# A nanobody against the protein component of ribonuclease P

The surface this nanobody covers is a stretch of β-sheet with a helix and loops along its edges, where exposed hydrophobic side chains lie among serines and arginines. It belongs to the ribonuclease P protein component from Bacteroidales, part of the enzyme that trims the 5′ leader from precursor tRNA.

Target sequence: MANTLHKSERLDKKKVIEKMFSGGSRSFSVFPLRVVYLPVEEMEAPASILISVSKRRFKRAVKRNRVKRQIREAYRMNKHELLHVLEEKQCRLAIAFIYLSDQLVASSLVEERIKTALARIAENL

Starting nanobody: QLQLVESGGGLVQAGGSMRLSCAASRNVEDYFMGWHRQAPGKQRELVAKIFFHFTDYADSVKGRFTISRDNTKNTVYLQMNSLKVEDTAVYYCAATDGGIGKTYWGQGTQVTVSS

Predicted starting complex, target first:
């Protein structure tokens, strides 16, 4: 099974992002991640993601990009069950992953936490 | 229960500046925080919002108002510059818990801008 992340799976619609962060969304923490998600009416892919790592957490871009890569890779490898549930329920989700730690963590921990987060989203659909 | 207490309101001349504070009774780092206002005879409207490093503003205040937060003090601020008479309103702090969807409101603080 190909584990790709197509352009349509990138969350870049400004109005959706604005709504996500205005309190109209669901959210929870699975440290080191804050997960925010919002159903959307129309979207090419069943889910689209945004990954946010603040300059306040890591001043150096190389560290921020490492964290973003860890989260993106974990999502890419583990998204399929969530996507299946979304198709079954005929819904579309915008999802944001916000990194909460001041420390870099192992990729295996990030993957474990992404798996937990995605399962939790799927269970609450 | 989360409690929110606004302060810093008062009377100010047009063109002036004022800073509002919203003190929360506990950590609100992961809440959706915002400032709303209600002028006499009008509906309450969103002024500014902040969630982690994401901020946004109503068009009527963009470039003049700045929302910020100090999580060590559980406090959210609204810096209001270049104030206009039409900014006269009661300003309310709001906090929304994304886990349960509940919004908590402060009691409001009056801002009056005189010409």
């Amino acid at each position: 099974m190909a584990n790709t992340l197509h352009k349509s799976e990138r969350l870049d619609k400004k109005k959706v992002i604005e709504k996500m962060f205005s309190g109209g969304s669901r959210s929870f923490s699975v440290f080191p991640l804050r997960v925010v998600y919002l159903p959307v009416e129309e979207m090419e892919a069943p889910a689209s993601i945004l990954i946010s790592v603040s300059k306040r957490r890591f001043k150096r871009a190389v560290k921020r990009n490492r964290v973003k890569r860890q989260i993106r890779e974990a999502y890419r490898m583990n998204k399929h069950e969530l996507l299946h549930v979304l198709e079954e329920k005929q819904c579309r989700l915008a999802i944001a992953f916000i990194y909460l730690s001041d420390q870099l963590v192992a990729s295996s921990l990030v993957e474990e936490r992404i798996k937990t987060a995605l399962a939790r989203i799927a269970e609450n659909l | 229960q989360l409690q929110l207490v606004e302060s810093g309101g008062g009377l100010v001349q047009a063109g002036g500046s004022m800073r509002l504070s919203c003190a929360a009774s506990r950590n609100v780092e992961d809440y959706f925080m915002g400032w709303h206002r209600q002028a006499p005879g009008k509906q309450r409207e969103l002024v500014a919002k902040i969630f982690f490093h994401f901020t946004d503003y109503a068009d009527s205040v963009k470039g003049r108002f700045t929302i910020s937060r100090d999580n060590t003090k559980n406090t959210v601020y609204l810096q209001m510059n270049s104030l206009k008479v039409e900014d006269t309103a009661v300003y309310y702090c709001a906090a929304t818990d994304g886990g349960i969807g509940k919004t908590y409101w402060g009691q409001g603080t009056q801002v009056t801008v005189s010409s």

Every structure and every effect on binding here comes from computation, not experiment. Residues are numbered sequentially along each chain, not by an antibody scheme. Each candidate carries a binder mutation made on the incumbent, the best design so far, and is compared with it.

## 1. F52N

F52N appears to compromise predicted binding severely. In the starting design, this CDR2 phenylalanine lies against target R34, I98 and L100. With asparagine, the binder cannot be placed with confidence, so there are no new contacts to inspect. A small amide is presumably a poor substitute for a ring on this largely nonpolar patch.

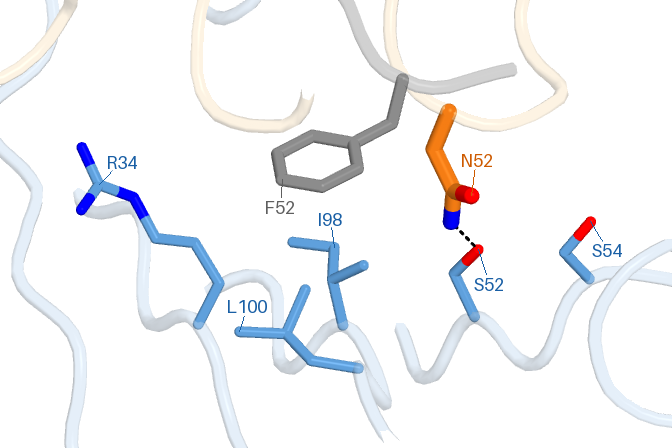
F52N, with the old side chain in gray, the new one in orange, and target residues including R34, I98 and L100 in blue. Each close-up shows one of several predicted models, with close polar atoms joined by dashes; some don't hold up in repeat predictions, and the text doesn't count them.

## 2. E29D

Against the incumbent, E29D is predicted to be far worse. The CDR1 glutamate forms a salt bridge with target R57, while the aspartate variant has no reliable placement. The charge is unchanged, so the loss of one methylene of reach may be responsible, though no new geometry confirms it.

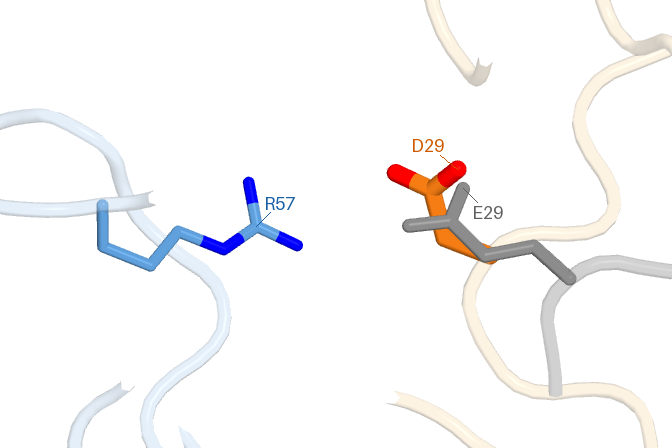
E29D beside target R57.

## 3. F51S

If F51S is applied to the binder, expected binding drops sharply. Binder F51, in CDR2, sits on a hydrophobic cluster of target F21, V36 and I98, where helix meets sheet. The serine variant yields no trustworthy complex, and a small hydroxyl side chain would probably leave that cluster uncovered.

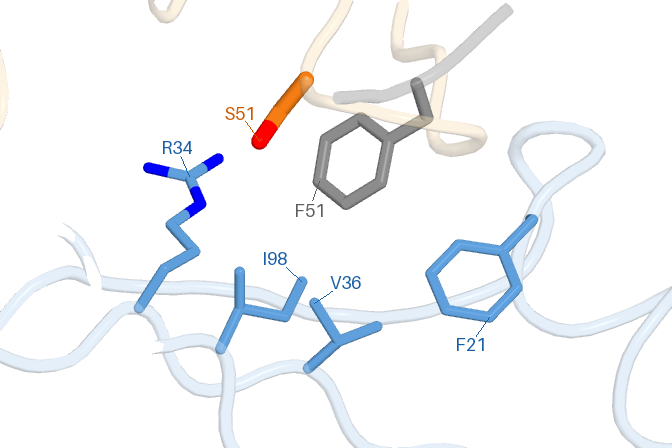
F51S among target F21, R34, V36 and I98.

## 4. F52Y

For F52Y, the computed verdict is a gain. Tyrosine keeps the ring against target R34 and L100, although the I98 contact drops away. Elsewhere, binder K49 gains a hydrogen bond to the backbone of target E18. A ring with a polar tip may suit this border between arginine and leucine, but the hydroxyl has no evident partner. F52Y is carried forward.

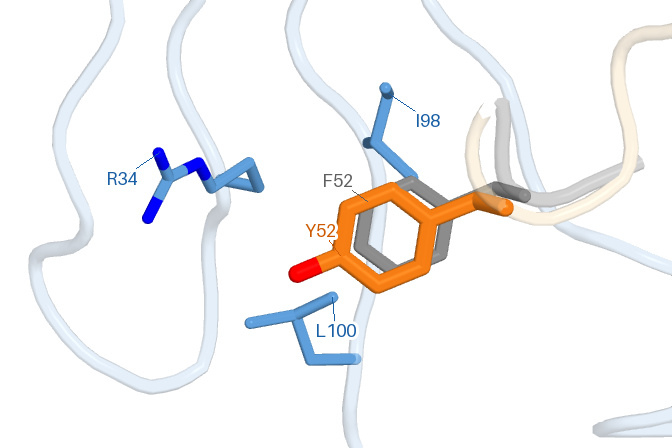
F52Y with target R34, I98 and L100.

## 5. H53D

All told, the H53D variant is predicted to bind more strongly. The CDR2 histidine hydrogen-bonds to target S52 and leans on target S54. Aspartate instead hydrogen-bonds to that S54 and forms a salt bridge with target R56. Matching the charge of this basic loop plausibly outweighs a lost contact between binder F32 and target S22. This candidate becomes the incumbent.

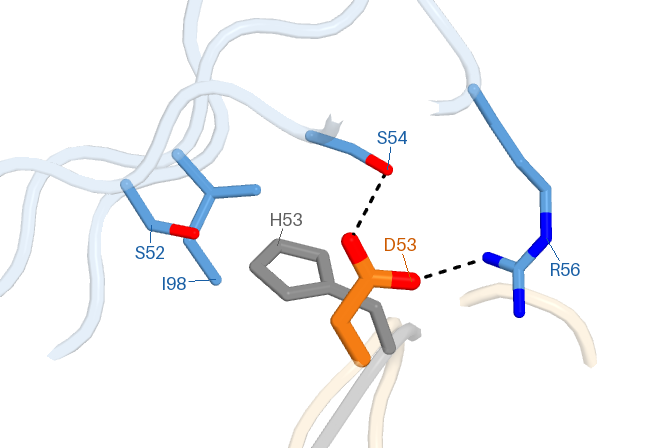
H53D near target S52, S54 and R56.

## 6. D30W

The modelled affinity of the D30W variant seems far lower than the incumbent's. Binder D30, in CDR1, rests against target R34 and holds it through a salt bridge and a backbone hydrogen bond. Tryptophan leaves the complex without a dependable arrangement. It removes the charge and adds considerable bulk, and either could be the cause.

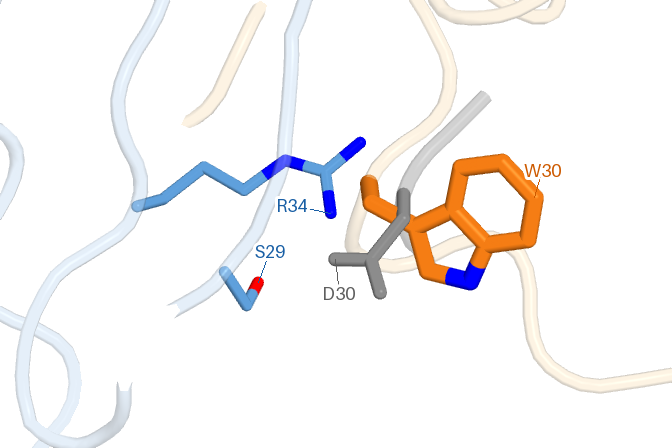
D30W with target S29 and R34.

## 7. D53N

In the calculations, D53N appears to weaken binding. The hydrogen bond to target S54 and the salt bridge to target R56 give way to a glancing contact with target S52. Binder K62 also ends up near the similarly charged target K14. Since asparagine is almost the same shape as aspartate, the comparison points to charge as the useful property.

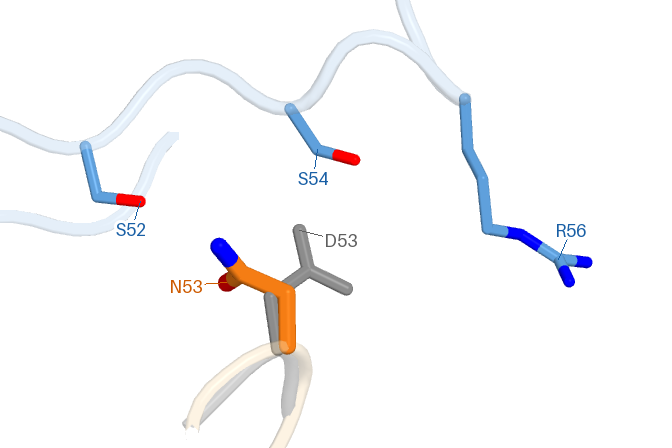
D53N alongside target S52, S54 and R56.

## 8. D56Y

Set against the incumbent, D56Y is predicted to be better. This CDR2 aspartate sits against target E18, placing like charges together. Tyrosine keeps that contact without the likely repulsion and also reaches target S22.

The neighbors adjust as well. Binder K49 trades its earlier hydrogen bonds to target E18 and S22 for one to the S22 backbone, binder F51 meets target R34, and binder F32 leaves target G23. D56Y is kept.

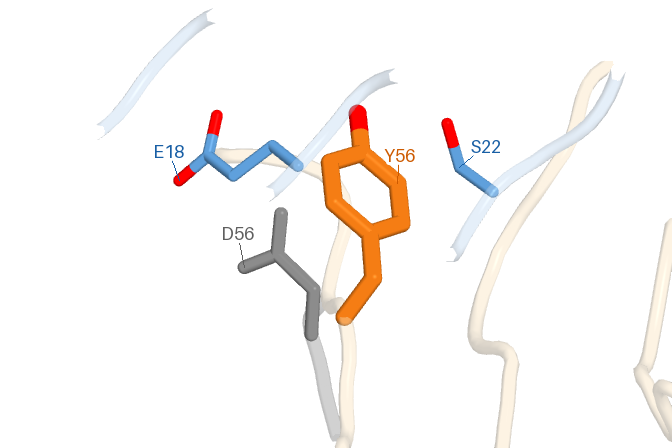
D56Y beside target E18 and S22.

## 9. G98L

With G98L in place, predicted binding falls steeply. This CDR3 glycine makes a main-chain hydrogen bond with the backbone of target S27, in a strand. Leucine loses it and only grazes target G23, S25 and S27, while binder D53 gains contact with target S54. A side chain here may prevent the backbones from approaching closely enough to pair.

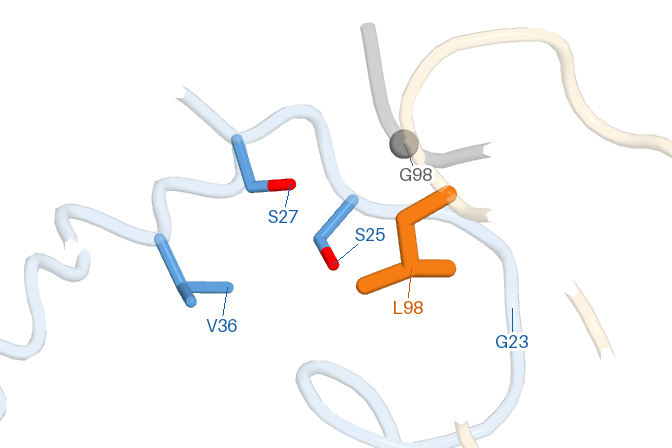
G98L with target G23, S25 and S27.

## 10. F32Y

The computed verdict on F32Y is a large loss. Phenylalanine at this CDR1 position rests on target F21, whereas tyrosine gives up that contact and hydrogen-bonds to target S25. Accommodating the hydroxyl seems to draw the ring away from its hydrophobic partner, so the substitution favored at binder position 52 does not transfer here.

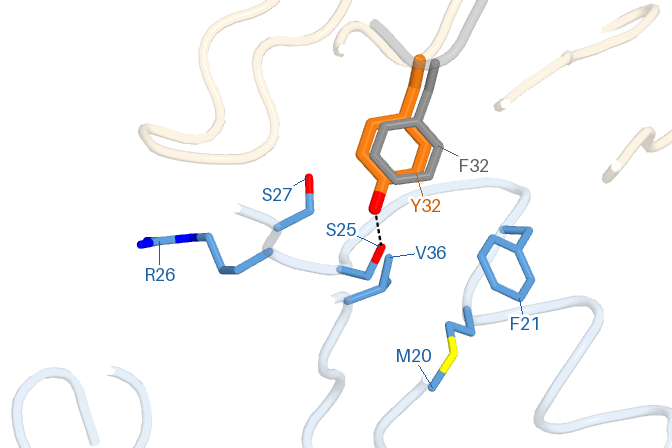
F32Y among target residues including F21, S25 and S27.

## 11. Y56S

Overall, the Y56S variant is expected to bind about as well as the incumbent. Serine touches target E18 but no longer S22. Binder F32 and T96 gain contact with target G23, while binder K49 loses its bond to the target S22 backbone and binder F51 leaves target R34. The ring looks dispensable, suggesting that D56Y helps largely by removing the acid. The incumbent retains tyrosine.

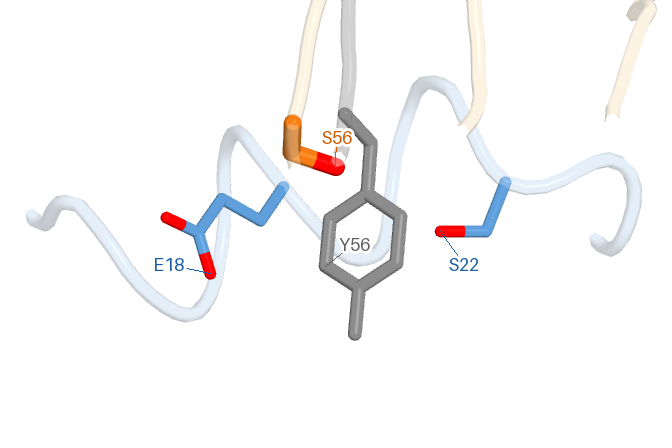
Y56S next to target E18 and S22.

## 12. G98D

The G98D variant's predicted affinity is much lower than the incumbent's. Aspartate finds a salt bridge with target R34, but the backbone pairing with target S27 disappears. A hydrophobic and an acidic replacement have now both broken that bond, which suggests that glycine's small size or conformational freedom matters more than an extra charge pair.

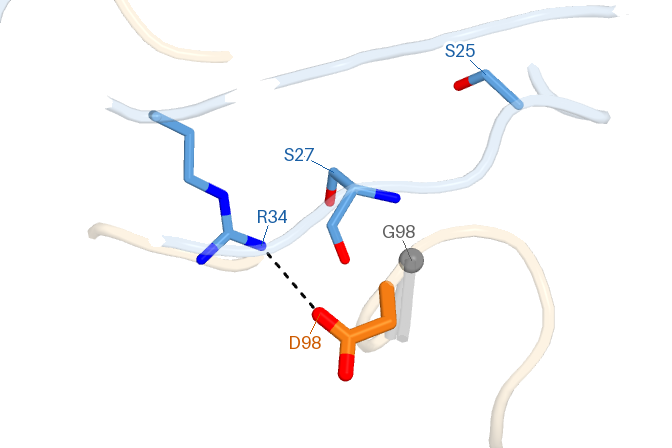
G98D near target S25, S27 and R34.

## 13. K49Q

K49Q appears to boost modelled binding. The CDR2 lysine lies against target S22 and bonds to its backbone, whereas glutamine bonds to the backbone of target F21. Binder G99 also gains a main-chain hydrogen bond with target S27, while binder Y56 loses touch with target E18. The benefit could come from the neutral amide's fit or from the added CDR3 pairing. K49Q joins the incumbent.

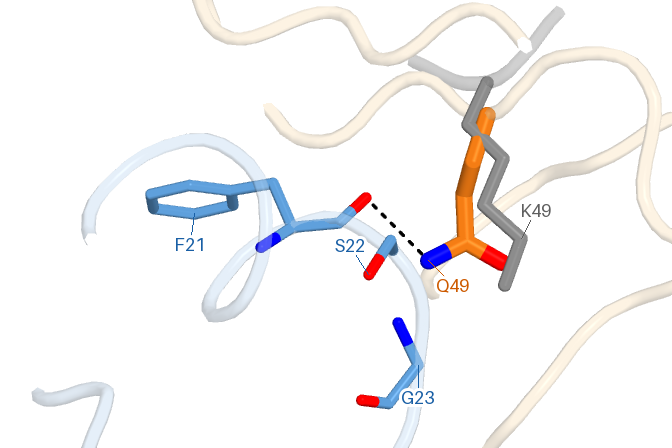
K49Q with target F21, S22 and G23.

## 14. Y52V

Relative to the incumbent, Y52V is computed to be far worse. Tyrosine at this stage spans target R34, I98 and L100, but valine reaches only I98. Binder D30 also loses its packing and salt bridge with target R34. Hydrophobicity alone seems insufficient, and the ring may help hold that arginine where the binder's aspartate can engage it.

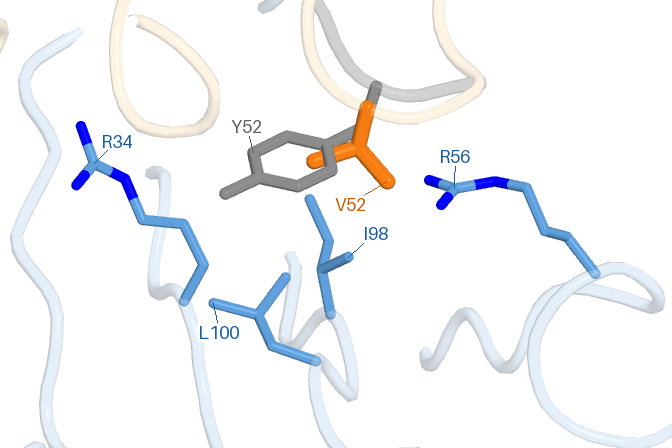
Y52V amid target R34, R56, I98 and L100.

## 15. Y56I

If Y56I is introduced, expected binding stays roughly flat. Isoleucine contacts target E18 and F21 in place of S22. Binder F32 shifts from target S27 to G23, binder Q49 exchanges its hydrogen bond to target F21 for contact with S22, and binder K62 approaches the positive target K14. These changes apparently cancel, and tyrosine stays.

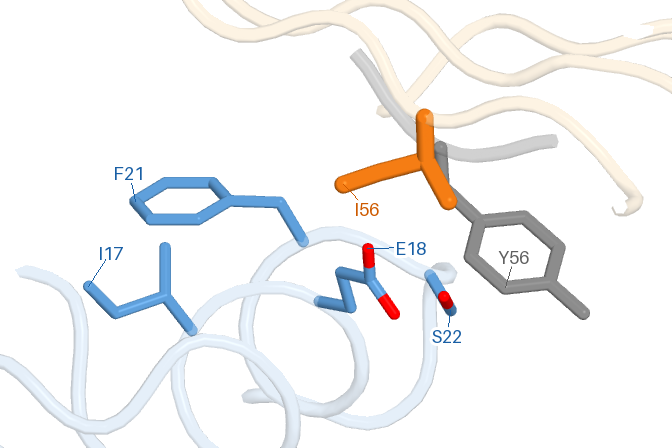
Y56I with target I17, E18, F21 and S22.

## 16. G99W

For G99W, the prediction is a gain. The CDR3 glycine offers backbone hydrogen bonds to target R26 and S27. Tryptophan retains the former, loses the latter, and spreads across target R26, F28, Y37, R120 and N124. The indole probably pays its way by burying surface between sheet and helix, where aromatic and arginine side chains suit a broad, flat ring. G99W is carried forward.

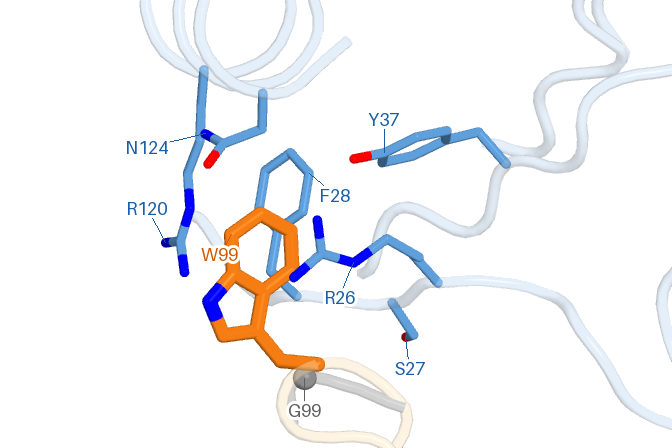
G99W among target R26, F28, Y37, R120 and N124.

## 17. F51T

All told, the F51T variant is predicted to bind much more weakly. Phenylalanine covers target F21, R34, V36 and I98. Threonine retains only target F21, and binder F32 loses its own contact with that residue. Together with F51S, this argues that a small polar side chain cannot fill the hydrophobic center of the site.

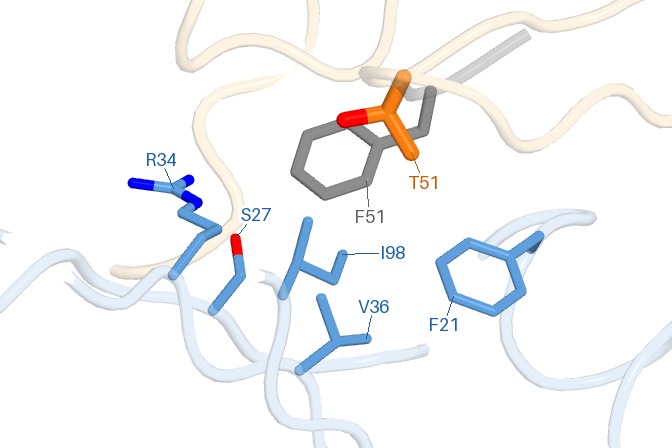
F51T with target residues including F21, R34, V36 and I98.

## 18. Y56N

The computed affinity of the Y56N variant seems lower than the incumbent's. Asparagine leaves target S22 to lie against target E18 and bond to its backbone. Binder K62 loses a salt bridge with that glutamate, and binder L46 loses contact with target S22. Meanwhile, binder Q49 redirects its hydrogen bonding from target F21 to S22, and binder F32 picks up target G23. Since serine is tolerated in an earlier background, these rearrangements are a likelier explanation than polarity alone.

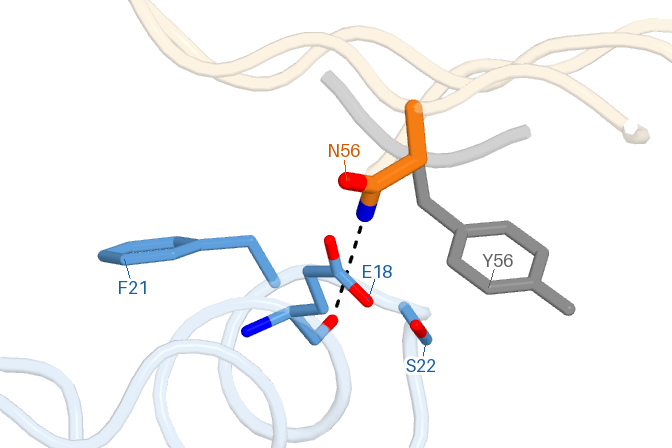
Y56N beside target E18, F21 and S22.

## 19. Q49Y

Q49Y appears to compromise predicted binding. Tyrosine settles against target S22 and G23 but gives up glutamine's hydrogen bond to the target F21 backbone. Binder F32 gains contact with target G23, while binder L46 parts from target S22. A ring on these small loop residues seems worth less than the interactions it displaces, and glutamine remains.

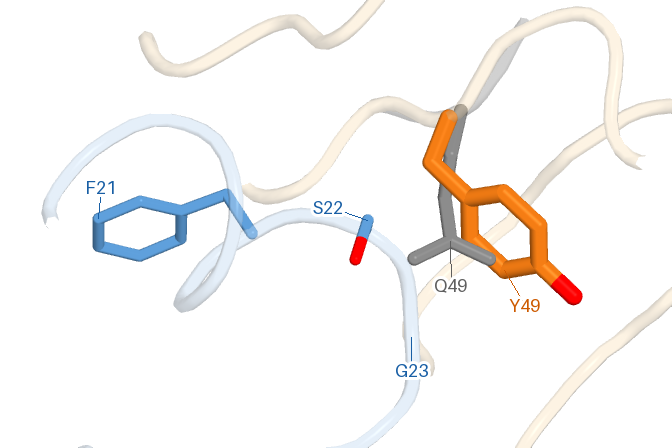
Q49Y near target F21, S22 and G23.

## The best design and what the target wants

The best design is the candidate from step 16, which carries K49Q/F52Y/H53D/D56Y/G99W. It ranks far above the start in predicted binding, and its interface is modelled with confidence.

Final nanobody: QLQLVESGGGLVQAGGSMRLSCAASRNVEDYFMGWHRQAPGKQRELVAQIFYDFTYYADSVKGRFTISRDNTKNTVYLQMNSLKVEDTAVYYCAATDGWIGKTYWGQGTQVTVSS

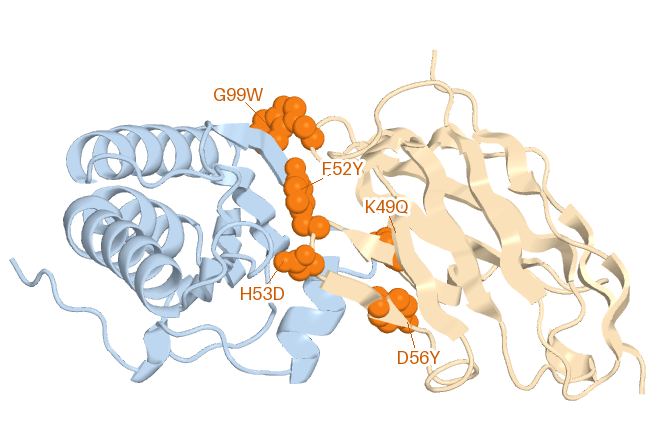
The final complex, with the target in pale blue, the binder in pale orange, and side chains that differ from the start as orange spheres.

The predictions favor an aromatic core over the target's hydrophobic patch. Binder F51 covers target F21, V36 and I98, with binder F32 alongside and a ring at position 52, preferably tyrosine, spanning target R34, I98 and L100. Binder F54 extends this core toward target I17 and L50, although no candidate tests it.

Around that core, they favor acids facing arginines, with binder D30 at target R34 and binder D53 at target R56. Glutamate is preferred to aspartate at binder position 29, though its starting salt bridge is absent from the final interface. In CDR3, the favored pairing is glycine at 98 for the backbone bond and tryptophan at 99 for coverage. Glutamine does best of the residues tried at binder position 49, while position 56 accepts tyrosine, serine or isoleucine.

On the binder, the predictions argue against shrinking the rings at 51 and 52, adding a hydroxyl at 32, removing the acids at 30 and 53, or giving 98 a side chain. They also disfavor tyrosine at 49, and aspartate or asparagine at 56, next to target E18.